The surface this binder covers is part helix and part β-sheet. The helices offer a mix of charged and nonpolar side chains, the strands present an arginine, a leucine and some accessible backbone, and aromatic rings come from both. It belongs to a YchJ-like middle NTF2-like domain-containing protein from Cyanobacteriota.

The target sequence, which may be one domain of that protein: MAKAQTAEQLMRSRYSAYALGEIAYLMATHPEPQTSLQQRRRELRASSRQVRWIALEILAVERGGIEDCQGTVQFAAHCIASGQRRCLEETSLFERRDGQLSGDWLYIRAL

The starting design, a 63-residue minibinder: MKFEDFTKKMRKEIRKDFPKVSEEKLDKVIEEAAKELGMDEFEEGSPAFQLFLQIIKEKLKKQ

A model of the two together, with the target as the first chain:
Amino acid sequence: MAKAQTAEQLMRSRYSAYALGEIAYLMATHPEPQTSLQQRRRELRASSRQVRWIALEILAVERGGIEDCQGTVQFAAHCIASGQRRCLEETSLFERRDGQLSGDWLYIRAL
Amino acid sequence: MKFEDFTKKMRKEIRKDFPKVSEEKLDKVIEEAAKELGMDEFEEGSPAFQLFLQIIKEKLKKQ
């Protein structure tokens, strides 16, 4: 996968990765040092099979550009779970690795 | 993932907004949401986890 240049690109690529079950990409773009890699992989695989993500709407972006090291993306993510349509609204925080412009964008947490 | 560990973290997040909800009511709402979504395992911070939390909070806001 090509590396995201902005927080919004990372958000969109992670959404696609959830929809496609790209587990390695999701783990690489969300640091979680306290959980074993095997456990994270198992949990991601299970969750990607339970929810079918069908559409994404970006509602707002604050910072997160090419020259930024932090940013937020507010979105509405549409899915089907157990045969019902659902919509998740979230504002997500993104940061560059080590706070450096040369660092890859990473998902940090929901706000 | 152990379901008990997942539920414990989720309860902590819910308690931030609903500190006085009884354990019995919380247990019932969590079970209802899990059944509605057909979910039994989540990664902390995943969209599925956040959706699950959102549904639980919506159920708790109803009178």

The binder engages through the end of its second helix, the following loop and its third helix. Each variant is made from the template, meaning the best design so far. Every structure here, and every gain, loss or tie, is a computational estimate rather than a measurement.

The first variant changes glycine 38 to leucine, and its predicted affinity is compromised. Gly38 begins the binder's loop and makes a backbone hydrogen bond with target Ser82. With leucine there, the binder cannot be placed reliably on the target. Glycine allows backbone angles that other residues resist, and this turn may need them.

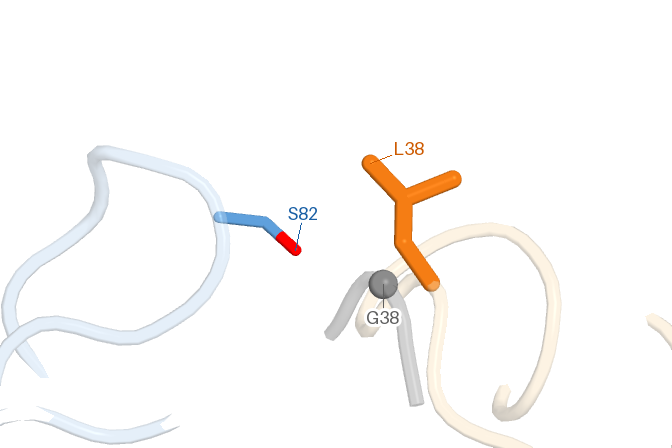
Glycine 38 to leucine beside target Ser82, with the old residue in gray, the new in orange and the target in blue. Dashes in these pictures mark polar contacts in a single prediction; the discussion ignores those that don't recur across predictions.

With glutamine 50 to phenylalanine and leucine 51 to methionine, predicted binding appears diminished. Both sit on the third helix, where Gln50 rests against target Leu88 and Ala110, and Leu51 against target Arg86 and Leu88. The variant has no dependable binding position. A rigid ring may fit poorly here, but its effect cannot be separated from the methionine's.

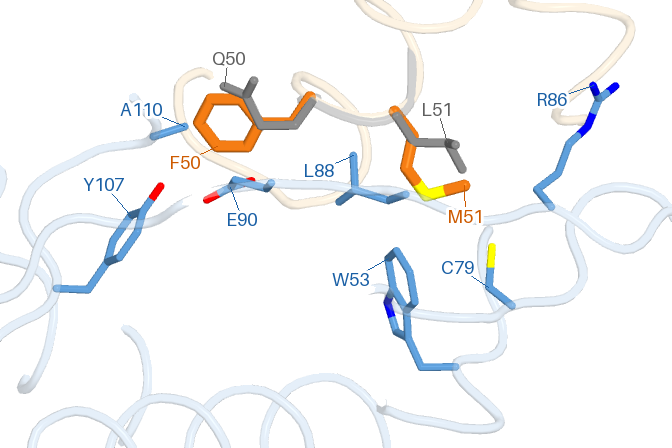
Glutamine 50 to phenylalanine and leucine 51 to methionine, laid onto the template's pose near target Arg86, Leu88 and Ala110.

Following isoleucine 55 to glutamine, the binder is expected to hold about as tightly as the template. On the third helix, Ile55 leans on target Arg86, and glutamine hydrogen-bonds to it instead. Binder Asp40 gains a backbone hydrogen bond with target Gln50, while binder Glu36 loses its salt bridge to Arg86. The exchanges seem to cancel, and the template stays.

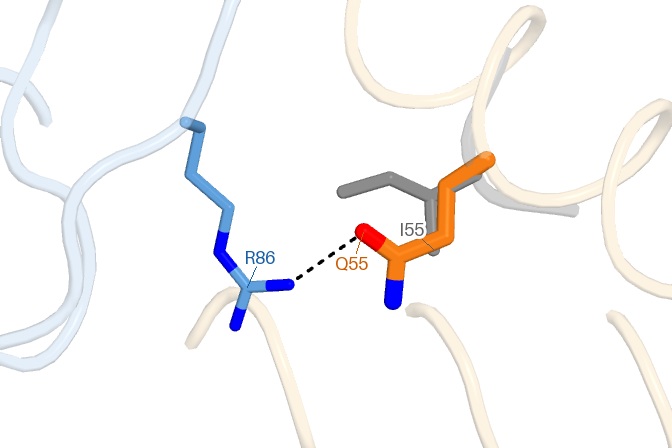
Isoleucine 55 to glutamine next to target Arg86.

For glutamate 41 to histidine with phenylalanine 42 to lysine, the model predicts impaired binding. In the template's loop, Glu41 lies against target Ala46 and Phe42 only grazes target Glu43. The variant finds no convincing placement. Those modest contacts do not explain why, though the loop's charge or shape may matter.

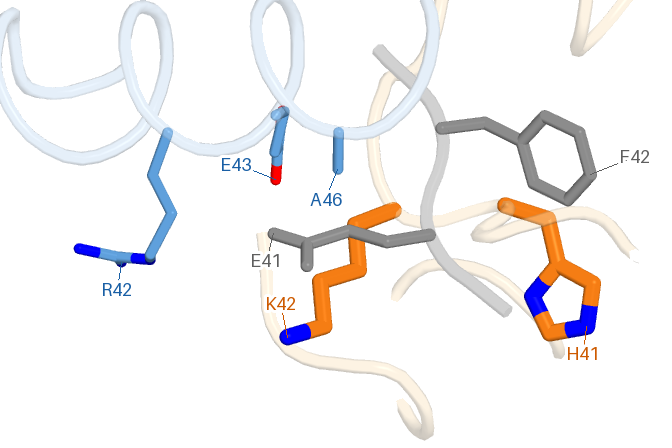
Glutamate 41 to histidine and phenylalanine 42 to lysine, overlaid on the template's pose by target Arg42, Glu43 and Ala46.

Predicted affinity for leucine 37 to methionine with glutamine 50 to arginine is lower. Leu37, closing the second helix, touches target Arg86 and makes a backbone hydrogen bond with target Ser82, while binder Gln50 meets target Leu88 and Ala110. With longer side chains at both sites the docking becomes uncertain, and either could be responsible.

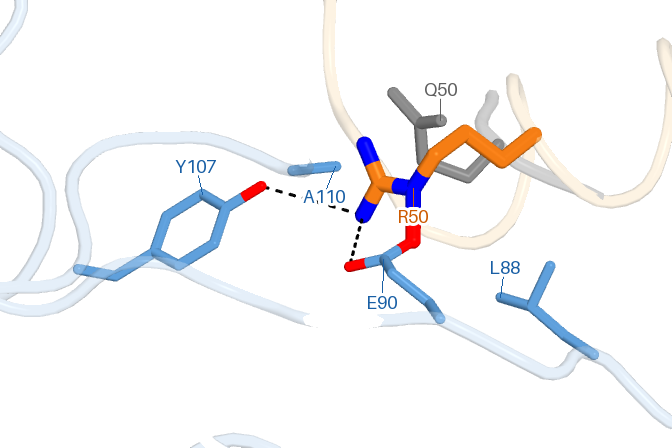
Glutamine 50 to arginine among target Leu88, Glu90, Tyr107 and Ala110.

When the only change is glutamate 36 to threonine, modelled binding appears weaker. Glu36 reaches from the second helix to form a salt bridge with target Arg86. Threonine is short, uncharged and less comfortable in a helix, any of which might explain why no clear complex emerges.

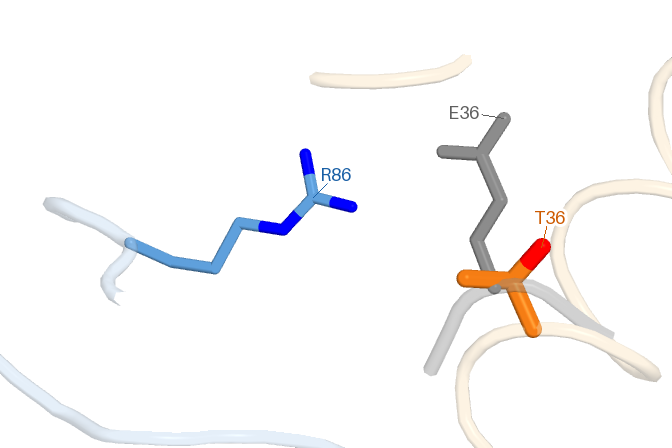
Glutamate 36 to threonine, laid onto the template's pose opposite target Arg86.

After glutamate 36 to glutamine and phenylalanine 42 to glycine, the binder is predicted to bind less tightly. Its position on the target is again unresolved. Glutamine keeps glutamate's reach but lacks the charge that pairs with target Arg86. That fits a role for the charge, although stripping the ring from binder position 42 could also loosen the loop.

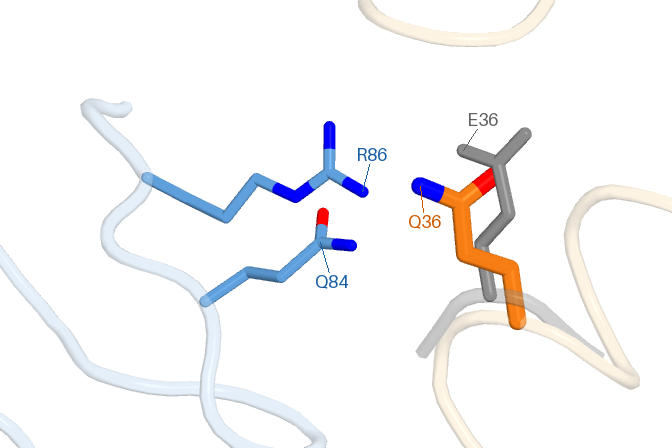
Glutamate 36 to glutamine, overlaid on the template's pose near target Gln84 and Arg86.

The computed result for glutamate 41 to aspartate is essentially unaltered binding. The shorter acid trades contact with target Ala46 for a salt bridge to target Arg42, but also sits near the like charge of target Glu43. Meanwhile, the binder's own Glu43 approaches target Glu32, and its Met39 leaves target Val51. The new attraction is plausibly offset, and the change is not kept.

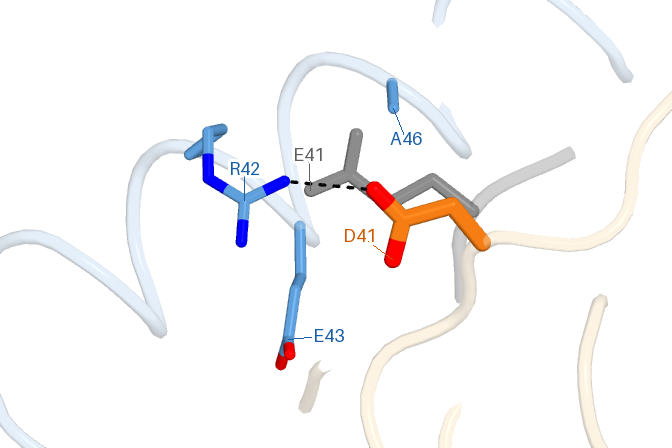
Glutamate 41 to aspartate with target Arg42, Glu43 and Ala46.

Estimated affinity for glutamate 41 to alanine with glycine 45 to alanine is compromised. Glu41 normally rests on target Ala46, and Gly45, later in the loop, just brushes target Tyr107. No trustworthy arrangement remains. Trimming one side chain may cost contact, or replacing the glycine may strain the loop.

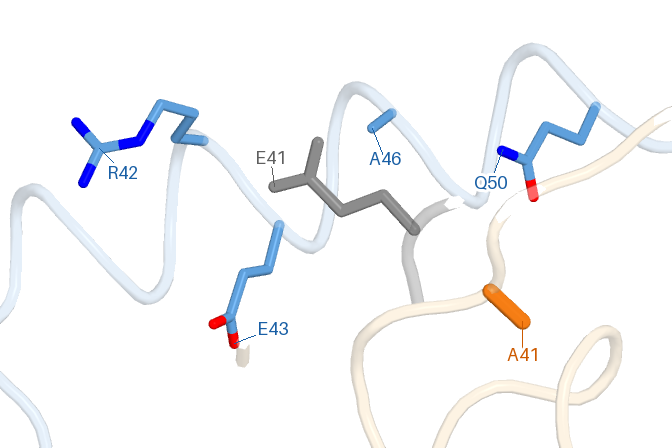
Glutamate 41 to alanine near target Arg42, Glu43, Ala46 and Gln50.

With glutamate 44 to tyrosine, predicted binding appears unaffected. This loop glutamate has no consistent partner on the target, and the tyrosine only skims target His30 and Glu32. A large ring probably adds little unless it is buried. The starting design remains the template.

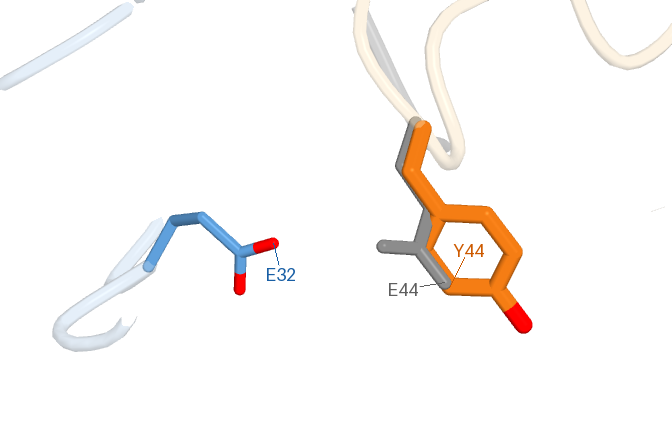
Glutamate 44 to tyrosine beside target Glu32.

Following leucine 37 to lysine and aspartate 40 to glutamine, the binder is expected to hold less tightly. In the template, Leu37 contacts target Ser82 and Arg86, and Asp40 lightly touches target Gln50. The variant cannot be docked with confidence. Lysine would bring a positive charge near the arginine, a plausible penalty that this pair does not isolate.

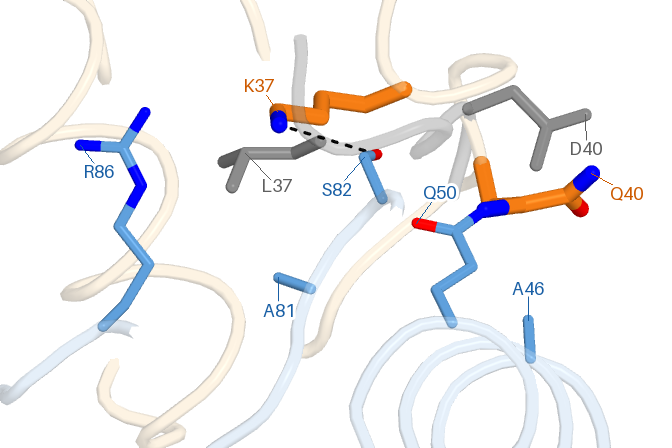
Leucine 37 to lysine and aspartate 40 to glutamine with target Gln50, Ser82 and Arg86.

For glutamate 43 to glutamine with proline 47 to valine, the model predicts impaired binding. Binder Glu43 lies against target Glu43 and Leu44, while Pro47 starts the third helix against target Tyr18 and Trp53. The new contacts are too uncertain to read. Valine branches close to the backbone and may suit this spot poorly, but the glutamine could also be at fault.

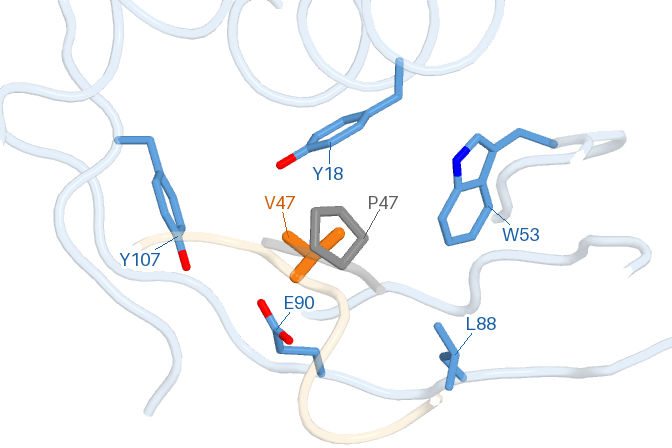
Proline 47 to valine facing target Tyr18, Trp53 and Leu88.

Predicted affinity for proline 47 to leucine is improved. Leucine keeps the contacts with target Tyr18 and Trp53, extends to target Tyr15 and Phe75, and adds a backbone hydrogen bond with Tyr18. Binder Leu51 loses touch with target Leu88, but filling the aromatic pocket with a longer nonpolar side chain seems to outweigh that. This variant becomes the template.

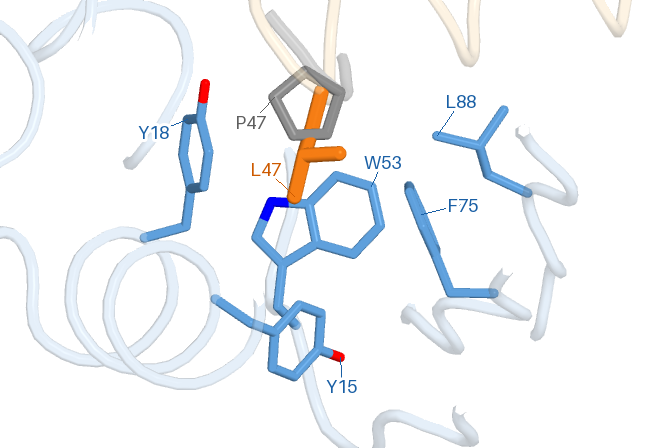
Proline 47 to leucine among target Tyr15, Tyr18, Trp53, Phe75 and Leu88.

With glutamate 43 to alanine and glutamine 50 to asparagine, modelled binding appears enhanced. In the current template, binder Glu43 touches target Leu44 and forms a salt bridge with target Arg40. Alanine gives up that bridge and nestles against target Glu43 and Leu44. Asn50 leaves target Ala110, keeps Leu88 and hydrogen-bonds to target Glu90 and Tyr107, suggesting that the shorter amide lines up better with these polar partners.

Elsewhere, binder Glu44 gains a backbone hydrogen bond with target Arg40, binder Gly45 loses one with Tyr107, and binder Leu51 returns to Leu88. Both changes are carried forward, and neither can claim the gain alone.

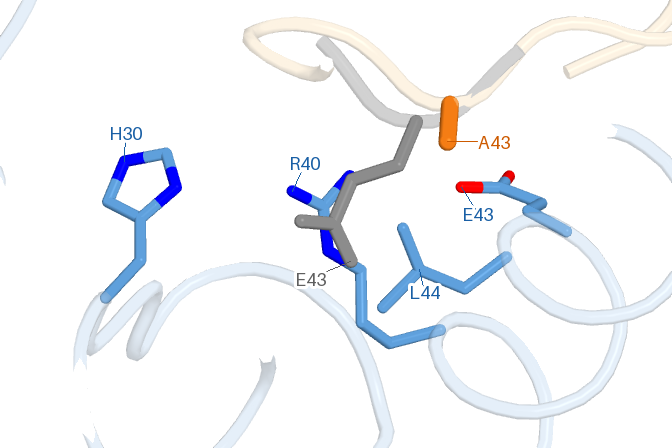
Glutamate 43 to alanine near target His30, Arg40, Glu43 and Leu44.

Following glutamate 44 to tyrosine and isoleucine 55 to valine, the binder is predicted to bind more tightly. Tyr44 keeps the backbone hydrogen bond with target Arg40, while the smaller Val55 withdraws from target Arg86. Binder Glu36 and Leu37 now press against that arginine, and binder Asp40 gains a backbone hydrogen bond with target Gln50. Glu36 loses a backbone bond with target Ser82, and binder Glu41 loses both a salt bridge to target Arg42 and a close approach to target Glu43.

The contacts offer no simple explanation, though the interface may have settled more comfortably. The tyrosine was neutral in the starting design, but the background has since changed, so the credit stays with the pair. Both join the template.

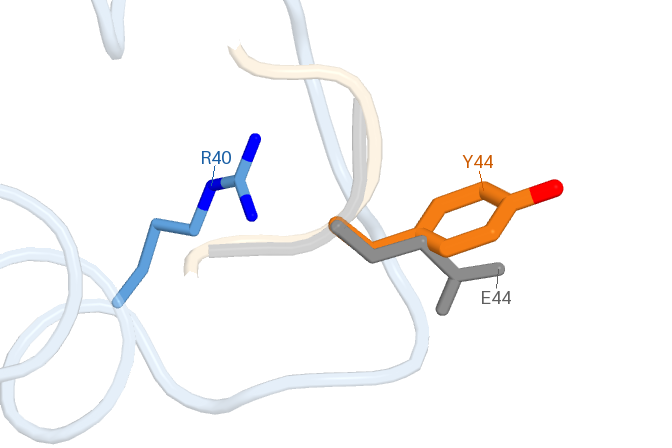
Glutamate 44 to tyrosine next to target Arg40.

For aspartate 40 to threonine with glutamate 41 to glycine, the model predicts severely impaired binding. Thr40 retains the backbone hydrogen bond with target Gln50. Gly41, however, loses glutamate's fit against target Ala46 and its own backbone bond with Gln50, leaving only glancing contacts. Binder Met1 also loses a backbone bond with target Glu43. A slacker loop is a reasonable suspect, although neither change is tested alone. The template stands.

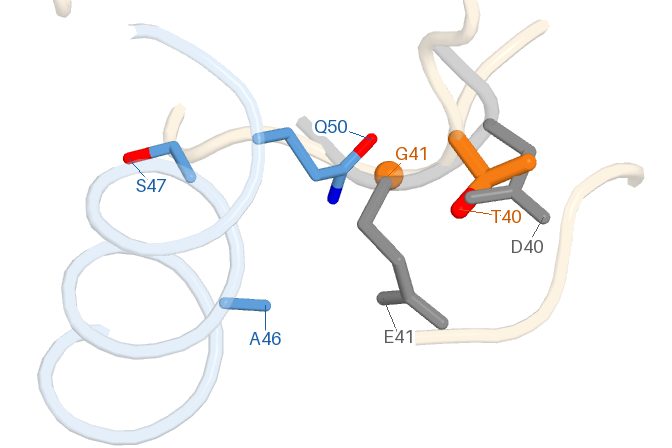
Glutamate 41 to glycine and aspartate 40 to threonine alongside target Ala46, Ser47 and Gln50.

The best design therefore carries Ala43, Tyr44, Leu47, Asn50 and Val55. It is predicted to bind far better than the starting design, and its interface is modelled with confidence.

Its sequence: MKFEDFTKKMRKEIRKDFPKVSEEKLDKVIEEAAKELGMDEFAYGSLAFNLFLQVIKEKLKKQ

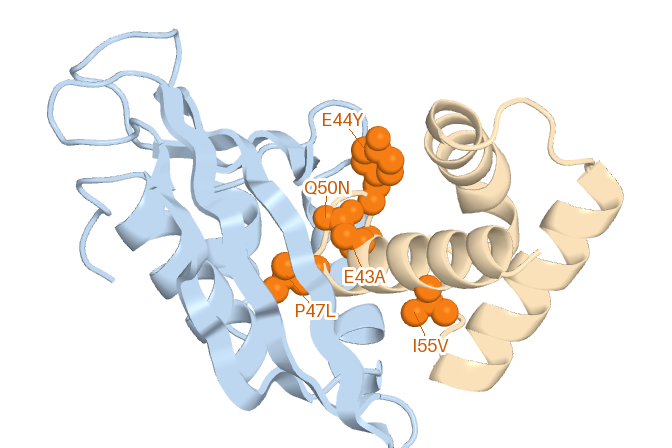
The final complex, with the target in pale blue, the binder in pale orange and side chains that differ from the start as orange spheres.

Against this target, the predictions favor a binder anchored by its third helix. The clearest preference is for leucine at position 47, reaching among target Tyr15, Tyr18, Trp53 and Phe75. A short amide at 50 suits target Glu90 and Tyr107, a gain seen together with a small alanine at 43. Binder Leu51 covers target Arg86 and Leu88, and binder Gln54, never varied, hydrogen-bonds to the backbone of target Cys87 and Glu89. From the second helix, an acid at 36 and a leucine at 37 engage Arg86. Position 55 need not touch the target, and 44 accepts either glutamate or tyrosine.

The predictions argue against leucine in place of the glycine at 38 and against removing the acid at 36. With less certainty, because the changes come in pairs, they also disfavor lysine at 37, valine at 47, phenylalanine or arginine at 50, and the loss of binder Phe42 or Gly45. At position 41, only glutamate and aspartate appear in designs that hold their predicted affinity, so an acid is the safer choice where the loop meets the target's helix.